# A nanobody against the strand surface of ThiS

The surface this binder covers is built mainly from exposed β-strands, with the edge of a helix alongside. It offers backbone groups for hydrogen bonding, a few hydrophobic side chains and several positive charges. It belongs to the thiamine biosynthesis protein ThiS from an unclassified Candidatus Micrarchaeota organism.

Target sequence: MSFKVKLIISNKAVFKRVEKGATVGSVAAETGLNRETFIALLNGGVVHSRERLKSGDELELVRIIYGG

Starting nanobody sequence: QVQLVESGGGLVQAGGSLTLSCVASGRISSNTTMGWFRQAPGKEREFVAAIFWSDGDTNYADSVKGRFTISRDDAKNTVYLQMNSLKPEETAVYYCAANTRGISPELPEFADYWGQGTQVTVSS

Predicted complex (target, then binder):
Amino acid sequence: MSFKVKLIISNKAVFKRVEKGATVGSVAAETGLNRETFIALLNGGVVHSRERLKSGDELELVRIIYGG
Amino acid sequence: QVQLVESGGGLVQAGGSLTLSCVASGRISSNTTMGWFRQAPGKEREFVAAIFWSDGDTNYADSVKGRFTISRDDAKNTVYLQMNSLKPEETAVYYCAANTRGISPELPEFADYWGQGTQVTVSS
Repeated sequence: MSFKVKLIISNKAVFKRVEKGATVGSVAAETGLNRETFIALLNGGVVHSRERLKSGDELELVRIIYGG
Repeated sequence: QVQLVESGGGLVQAGGSLTLSCVASGRISSNTTMGWFRQAPGKEREFVAAIFWSDGDTNYADSVKGRFTISRDDAKNTVYLQMNSLKPEETAVYYCAANTRGISPELPEFADYWGQGTQVTVSS
């Protein structure tokens, strides 16, 4: 079964269809974005990449940037 | 590989209607998302609408909601954009776009395949 989640990247929203069992980590990898460290906010709460997704979830990927 | 060919562009008066078609060839799967972008002279390409091949769910830019309808014909591998109540500022080249990642392409970096574009001109 697949379902739709909202991805928020750089303050822009896209929608992704994912299969049952998809995780924050697997979905982030499918975006093709840089492997830099992200903070993942699932429905506003910080989560580990192993957290599973459900229909209607909102996943924000916030890039962690350190100054040199 | 996915190839996209648009058609249906032309000249129409403000307030008029036009239907664009995009025929896809190559590998079409349940992970395919198809959609439309447009680019007016001197402006960046902007998202218009998208449809998920798996279930026909849709997304629209706020500027076109209620006036434009995206739809599909699974048997013909074709996506349509019905444009009603057209405004002169909607004059643009309209591009069909697709990806096979199941992502609606509100961001152009998620549009992996592009058509050649079809001109829509809305006269005032």

Residues are numbered sequentially along each chain, without an antibody numbering scheme. All structures and outcomes here are computational predictions, untested by experiment.

The nanobody's CDR3 loop runs along target residues K12 to R17 and reaches I9 and the helix residue T31. Its CDR2 loop meets the target's K4, F15 and R17. Each trial mutates the running best, initially the starting design, and is compared with it.

## CDR3 along the target strand

Trial 1 is I103H, at a binder isoleucine that packs against the target's V14 and K16. The mutation makes predicted binding weaker. The variant has no reliable pose, so its contacts are unknown. Valine and the hydrocarbon stem of lysine probably suit an aliphatic partner better than a polar ring.

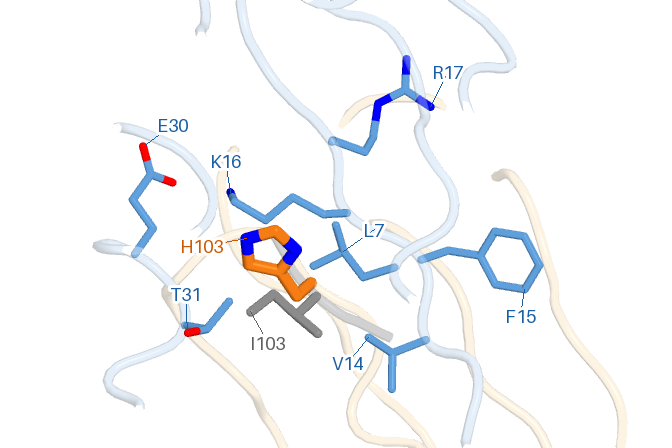
I103H laid onto the earlier design's pose near target V14 and K16, with the old side chain gray, the new one orange and target residues blue. These views use one predicted model apiece and draw its polar contacts as dashes; the text follows the consensus of the predictions, so the two can differ.

Trial 2, F110M, replaces a binder ring that rests on the target's I9, V14 and T31. The predicted verdict is neutral for binding, and F110 stays. The variant's placement is uncertain, but methionine may supply enough hydrophobic surface to stand in for the ring.

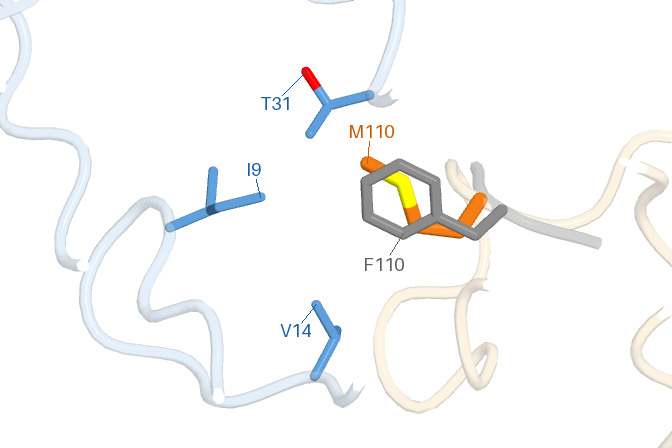
F110M with target I9, V14 and T31.

Trial 3 is S104V. This binder serine hydrogen-bonds to the backbone of target F15 through both its main chain and its side chain. Swapping in valine is expected to leave a weaker binder. No dependable pose emerges; a branched side chain without a hydroxyl may fit poorly so close to the target backbone.

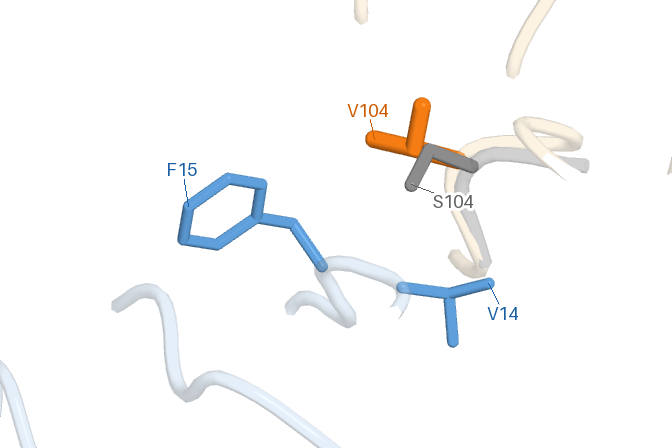
S104V beside target V14 and F15.

Trial 4 is G102N, at a binder glycine that pairs backbone to backbone with target R17. The mutation makes modelled binding stronger, and the variant becomes the running best. Asparagine keeps the pairing and also packs against R17, which glycine has no side chain to do and which plausibly explains the gain. The binder's S54 loses its hydrogen bond to R17, while S104 trades its side-chain bond to F15 for packing against that residue.

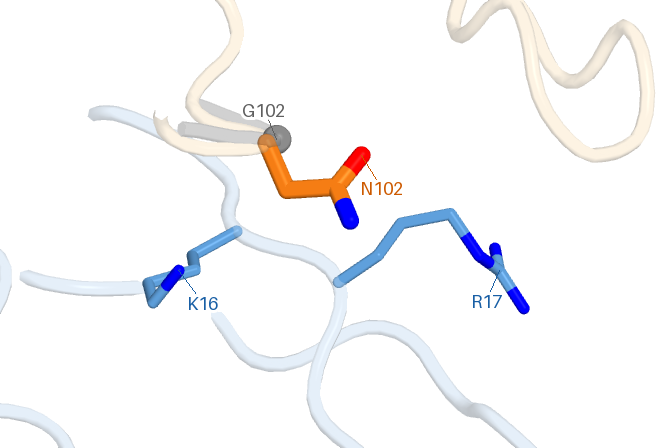
G102N with target K16 and R17.

## Side chains facing K12 to F15

Trial 5 combines F52Q/L107Q. The binder's F52 lies against target K4, F15 and R17, and its L107 against K12 and V14. The pair is predicted to be strongly destabilizing for binding, and the complex cannot be placed with confidence. Both mutations replace hydrophobic packing surface with a polar amide, but their shares of the loss cannot be separated.

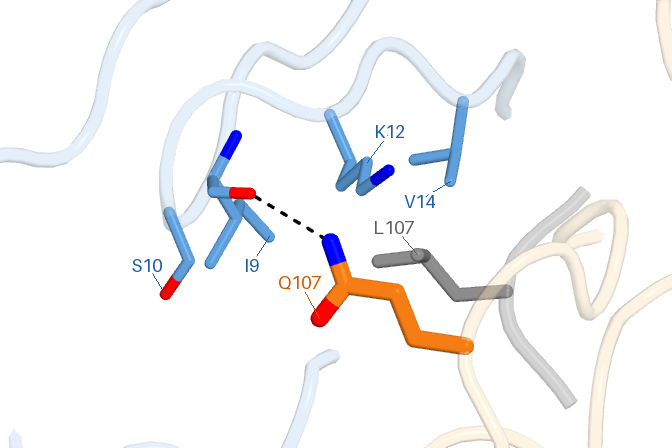
L107Q, one of the two mutations, near target I9, K12 and V14.

Trial 6, S104A, changes the binder serine that now pairs with the backbone of target F15 and packs against it. Alanine is expected to leave a weaker binder, and it yields no trustworthy pose. Since alanine is smaller than serine, crowding cannot be the whole story here. The hydroxyl may matter even though its bond to F15 is absent from the running best.

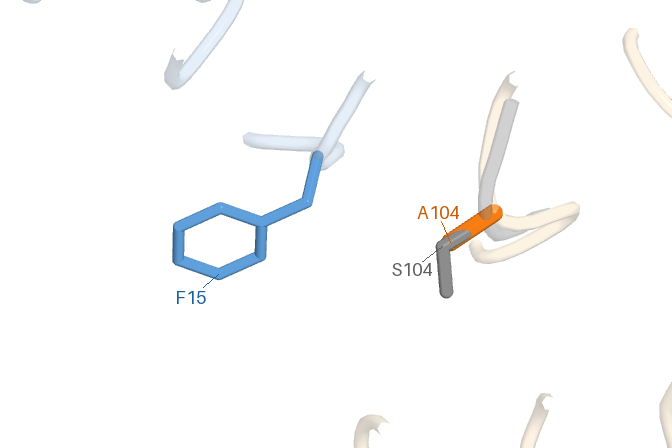
S104A next to target F15.

Trial 7 puts S104N at the same contact with target F15. This makes predicted binding weaker, with the pose again unresolved. Polarity alone seems insufficient: together with valine and alanine, the result suggests a need for both serine's small size and its hydroxyl.

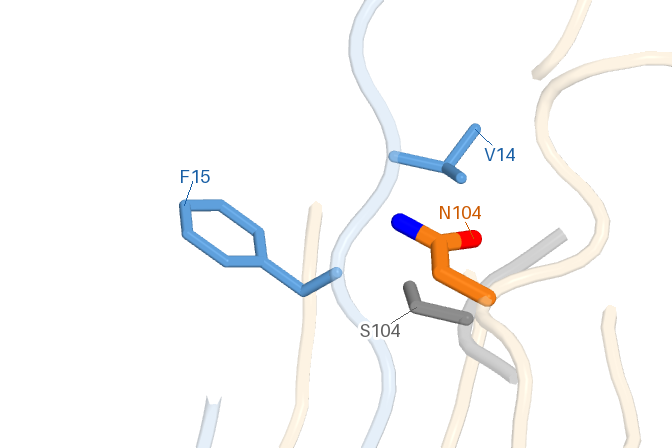
S104N with target V14 and F15.

Trial 8 is L107R, at the binder leucine touching target K12 and V14. The computed verdict is destabilizing for binding. There is no firm structure to inspect, but a positive charge beside K12 and a hydrophobic valine is a plausible liability.

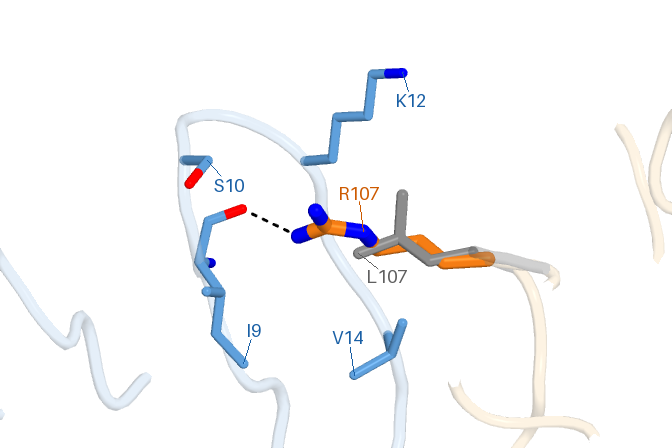
L107R near target I9, K12 and V14.

## CDR2 and the far end of CDR3

Trial 9 combines D55Y/T58V. The binder's D55 packs on target R17 and forms a salt bridge with it, while T58 only grazes K4. The swap is expected to leave an equally good binder, and neither mutation is kept. Tyrosine packs against target S2 and R17 and hydrogen-bonds to E19, the binder's D57 gains packing on R17, and valine remains peripheral. The new contacts may offset the lost salt bridge.

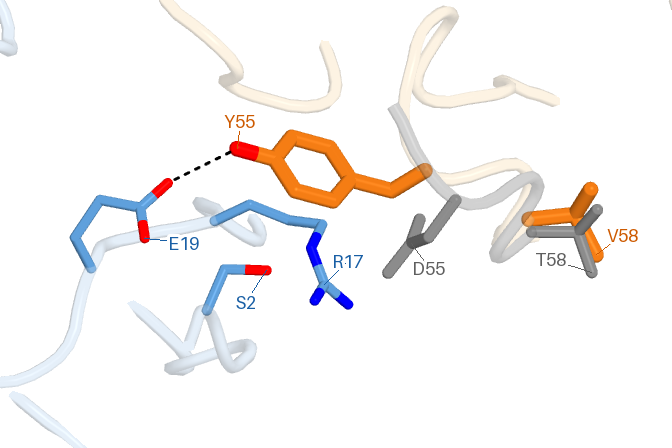
D55Y/T58V with target S2, R17 and E19.

Trial 10, F110E, returns to the binder ring on target I9, V14 and T31. It makes predicted binding weaker and gives no convincing pose. Methionine is tolerated here and glutamate is not, so this patch probably wants a hydrophobic partner, aromatic or otherwise. Burying a carboxylate against it would cost the charge its surrounding water.

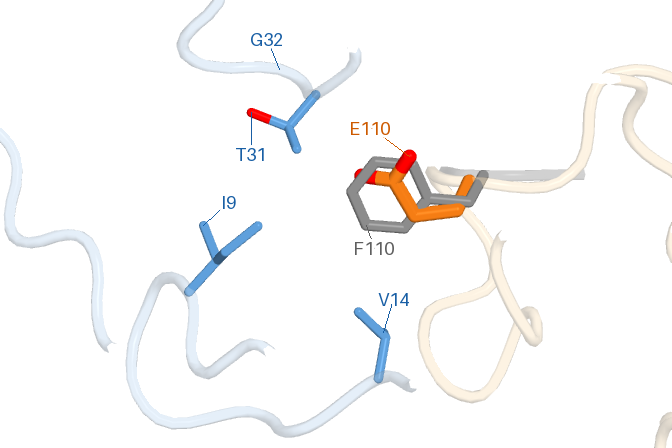
F110E with target I9, V14, T31 and G32.

Trial 11 is D55Q, at the binder aspartate salt-bridged to target R17. The modelled verdict is neutral for binding, so D55 stays. Glutamine still packs on R17 and adds a hydrogen bond to target S2. Two uncharged replacements now give similar results, suggesting that this particular salt bridge is replaceable.

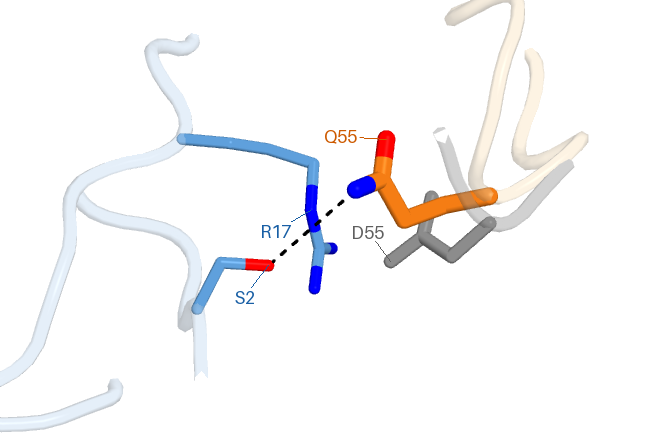
D55Q with target S2 and R17.

Trial 12 is L107W, again at the binder leucine on target K12 and V14. Swapping in tryptophan is expected to give a stronger binder, and it joins N102 in the running best. The indole packs on K12 and hydrogen-bonds to the backbone of A13, though the V14 contact goes. The binder's E109 gains packing and a salt bridge with K12, F52 reaches K16, and F110 leaves T31. Tryptophan probably suits this spot because it offers a broad face to the lysine and a donor to the strand, without arginine's charge.

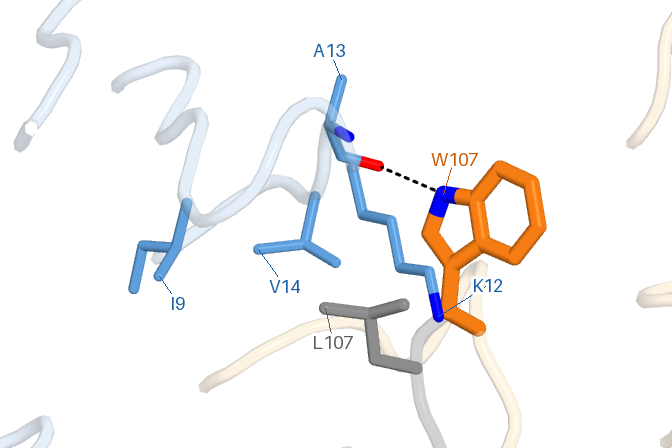
L107W with target I9, K12, A13 and V14.

## Around K4, K16 and R17

Trial 13 is R101K, at a binder arginine whose backbone hydrogen-bonds to target K16. The mutation makes predicted binding no different, and R101 is retained. The backbone bond persists, although the binder's F52 loses contact with K16. Lysine probably substitutes because it is also long, flexible and positive, which could suit the nearby target E30.

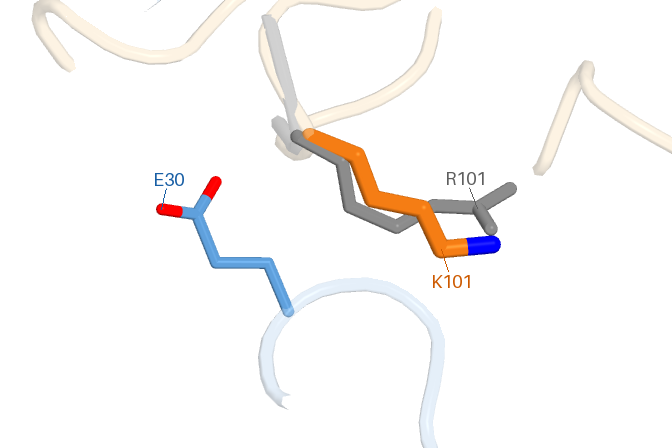
R101K near target E30.

Trial 14 combines D57K/S104A. In the running best, the binder's D57 forms salt bridges with target K4 and R17, and S104 pairs with and packs on F15. The predicted verdict is strongly destabilizing for binding, with no well-defined pose. S104A already ranks lower by itself in an earlier background. Lysine at 57 plausibly adds repulsion from two positive residues, but it is not tested alone.

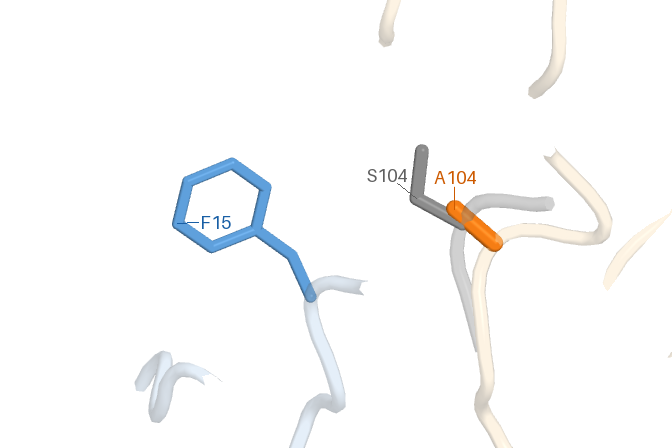
S104A, one of the two mutations, beside target F15.

Trial 15 is F52W, at the binder ring now touching target K4, F15, K16 and R17. Tryptophan is expected to leave a weaker binder. It keeps the packing on K4, F15 and R17 but loses K16, and a hydrogen bond from the binder's N59 to K4 disappears. The larger ring may disturb a site that phenylalanine already fills.

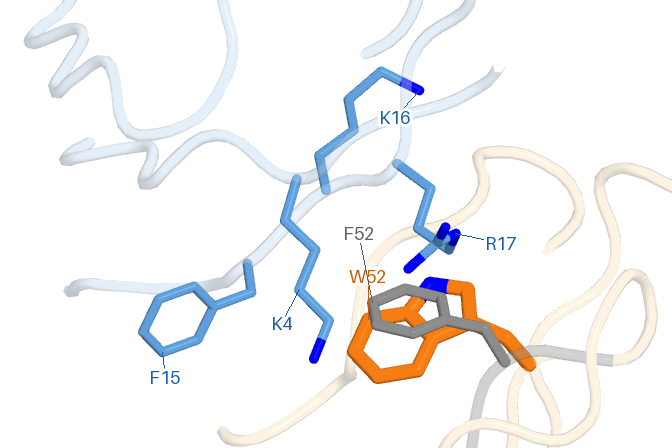
F52W among target K4, F15, K16 and R17.

Trial 16 is R101W, at the binder position whose backbone bonds to target K16. It makes computed binding much weaker. That bond survives, while the binder's F52 loses its packing on K16 and S104 its packing on F15. These changes hardly explain so large a drop, particularly as R101K also loses the F52 contact. A rigid, uncharged ring may fit poorly beside the target helix.

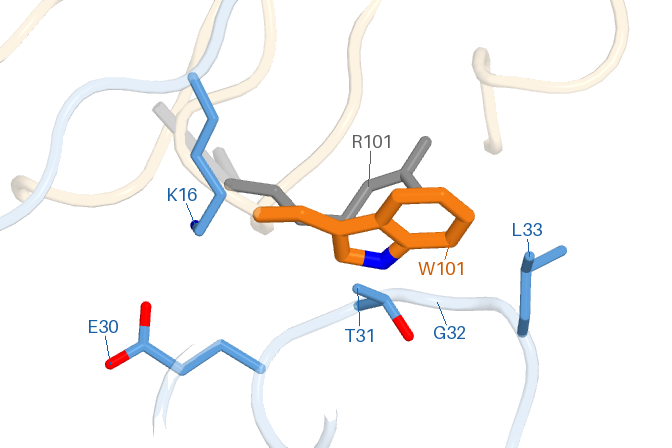
R101W with target K16 and E30 to L33.

Trial 17 combines N102D/P105L. The binder's N102 pairs with the backbone of target R17 and packs against it, whereas P105 has no consistent target contact. The pair is predicted to be strongly stabilizing for binding, and both mutations enter the running best. Aspartate keeps asparagine's contacts and adds a salt bridge to R17; leucine makes no lasting contact.

Elsewhere in the binder, S54 regains its hydrogen bond to R17, S104 regains its side-chain bond to the F15 backbone, and D57 packs on K4. Lost are D57's salt bridge to R17, N59's bond to K4 and F52's contact with K16. The new salt bridge is an attractive explanation, but removing proline could also relax the loop, so neither mutation can claim the credit alone.

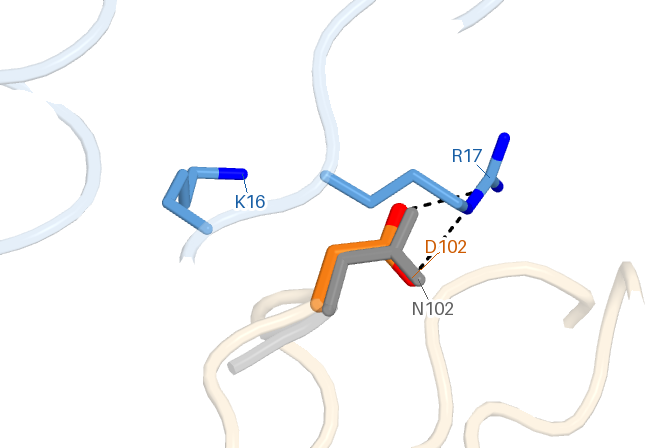
N102D, one of the two mutations, with target K16 and R17.

Trial 18 combines D102E/S104M. The binder's D102 has backbone pairing, packing and a salt bridge with target R17, and S104 bonds to and packs on F15. The swap is expected to leave a much weaker binder. Glutamate keeps the pairing and packing but loses the salt bridge and approaches the like charge of target E19. Methionine retains only the main-chain bond to F15. Either change could be responsible for the drop.

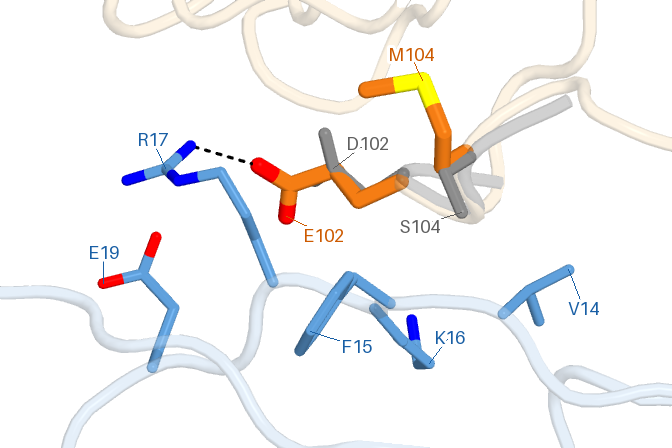
D102E/S104M with target F15, R17 and E19.

## The interface as a whole

The best design comes from trial 17 and carries G102D/P105L/L107W relative to the start. Its predicted binding is far stronger than the starting design's, and its modelled interface is moderately confident.

Final nanobody sequence: QVQLVESGGGLVQAGGSLTLSCVASGRISSNTTMGWFRQAPGKEREFVAAIFWSDGDTNYADSVKGRFTISRDDAKNTVYLQMNSLKPEETAVYYCAANTRDISLEWPEFADYWGQGTQVTVSS

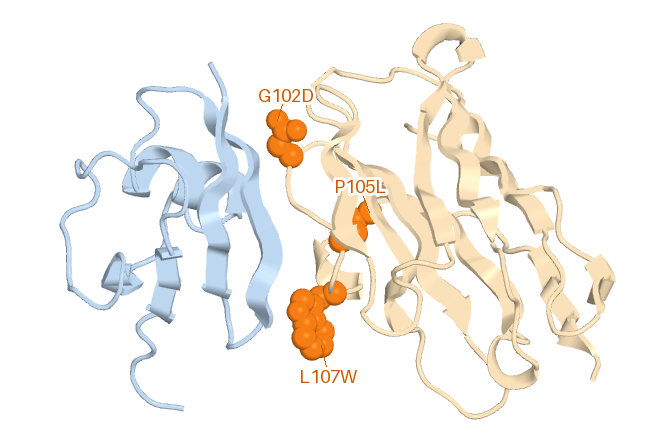
The whole final complex, with the target pale blue, the binder pale orange and the side chains that differ from the start as orange spheres.

The predictions favor a CDR3 that hydrogen-bonds along the target strand through binder positions 101, 102 and 104. They prefer a long, positive side chain at 101, isoleucine over histidine at 103, and serine at 104, where every replacement tried fares worse. At 102, facing target R17, they favor a short side chain: asparagine or, in the best design, aspartate accompanied by L105. Farther along, the binder's W107 and E109 engage target K12, and position 110 wants a hydrophobic residue against I9 and V14.

In CDR2, the predictions favor keeping F52 against target K4, F15 and R17, with S54 bonding to R17 and the acidic D57 beside K4; position 55 is more permissive. They argue against tryptophan at 52 or 101, a positive charge at 107 and a negative charge at 110. Lysine at 57, glutamate at 102 and glutamine at 52 or 107 also look unpromising, though that evidence comes only from paired mutations.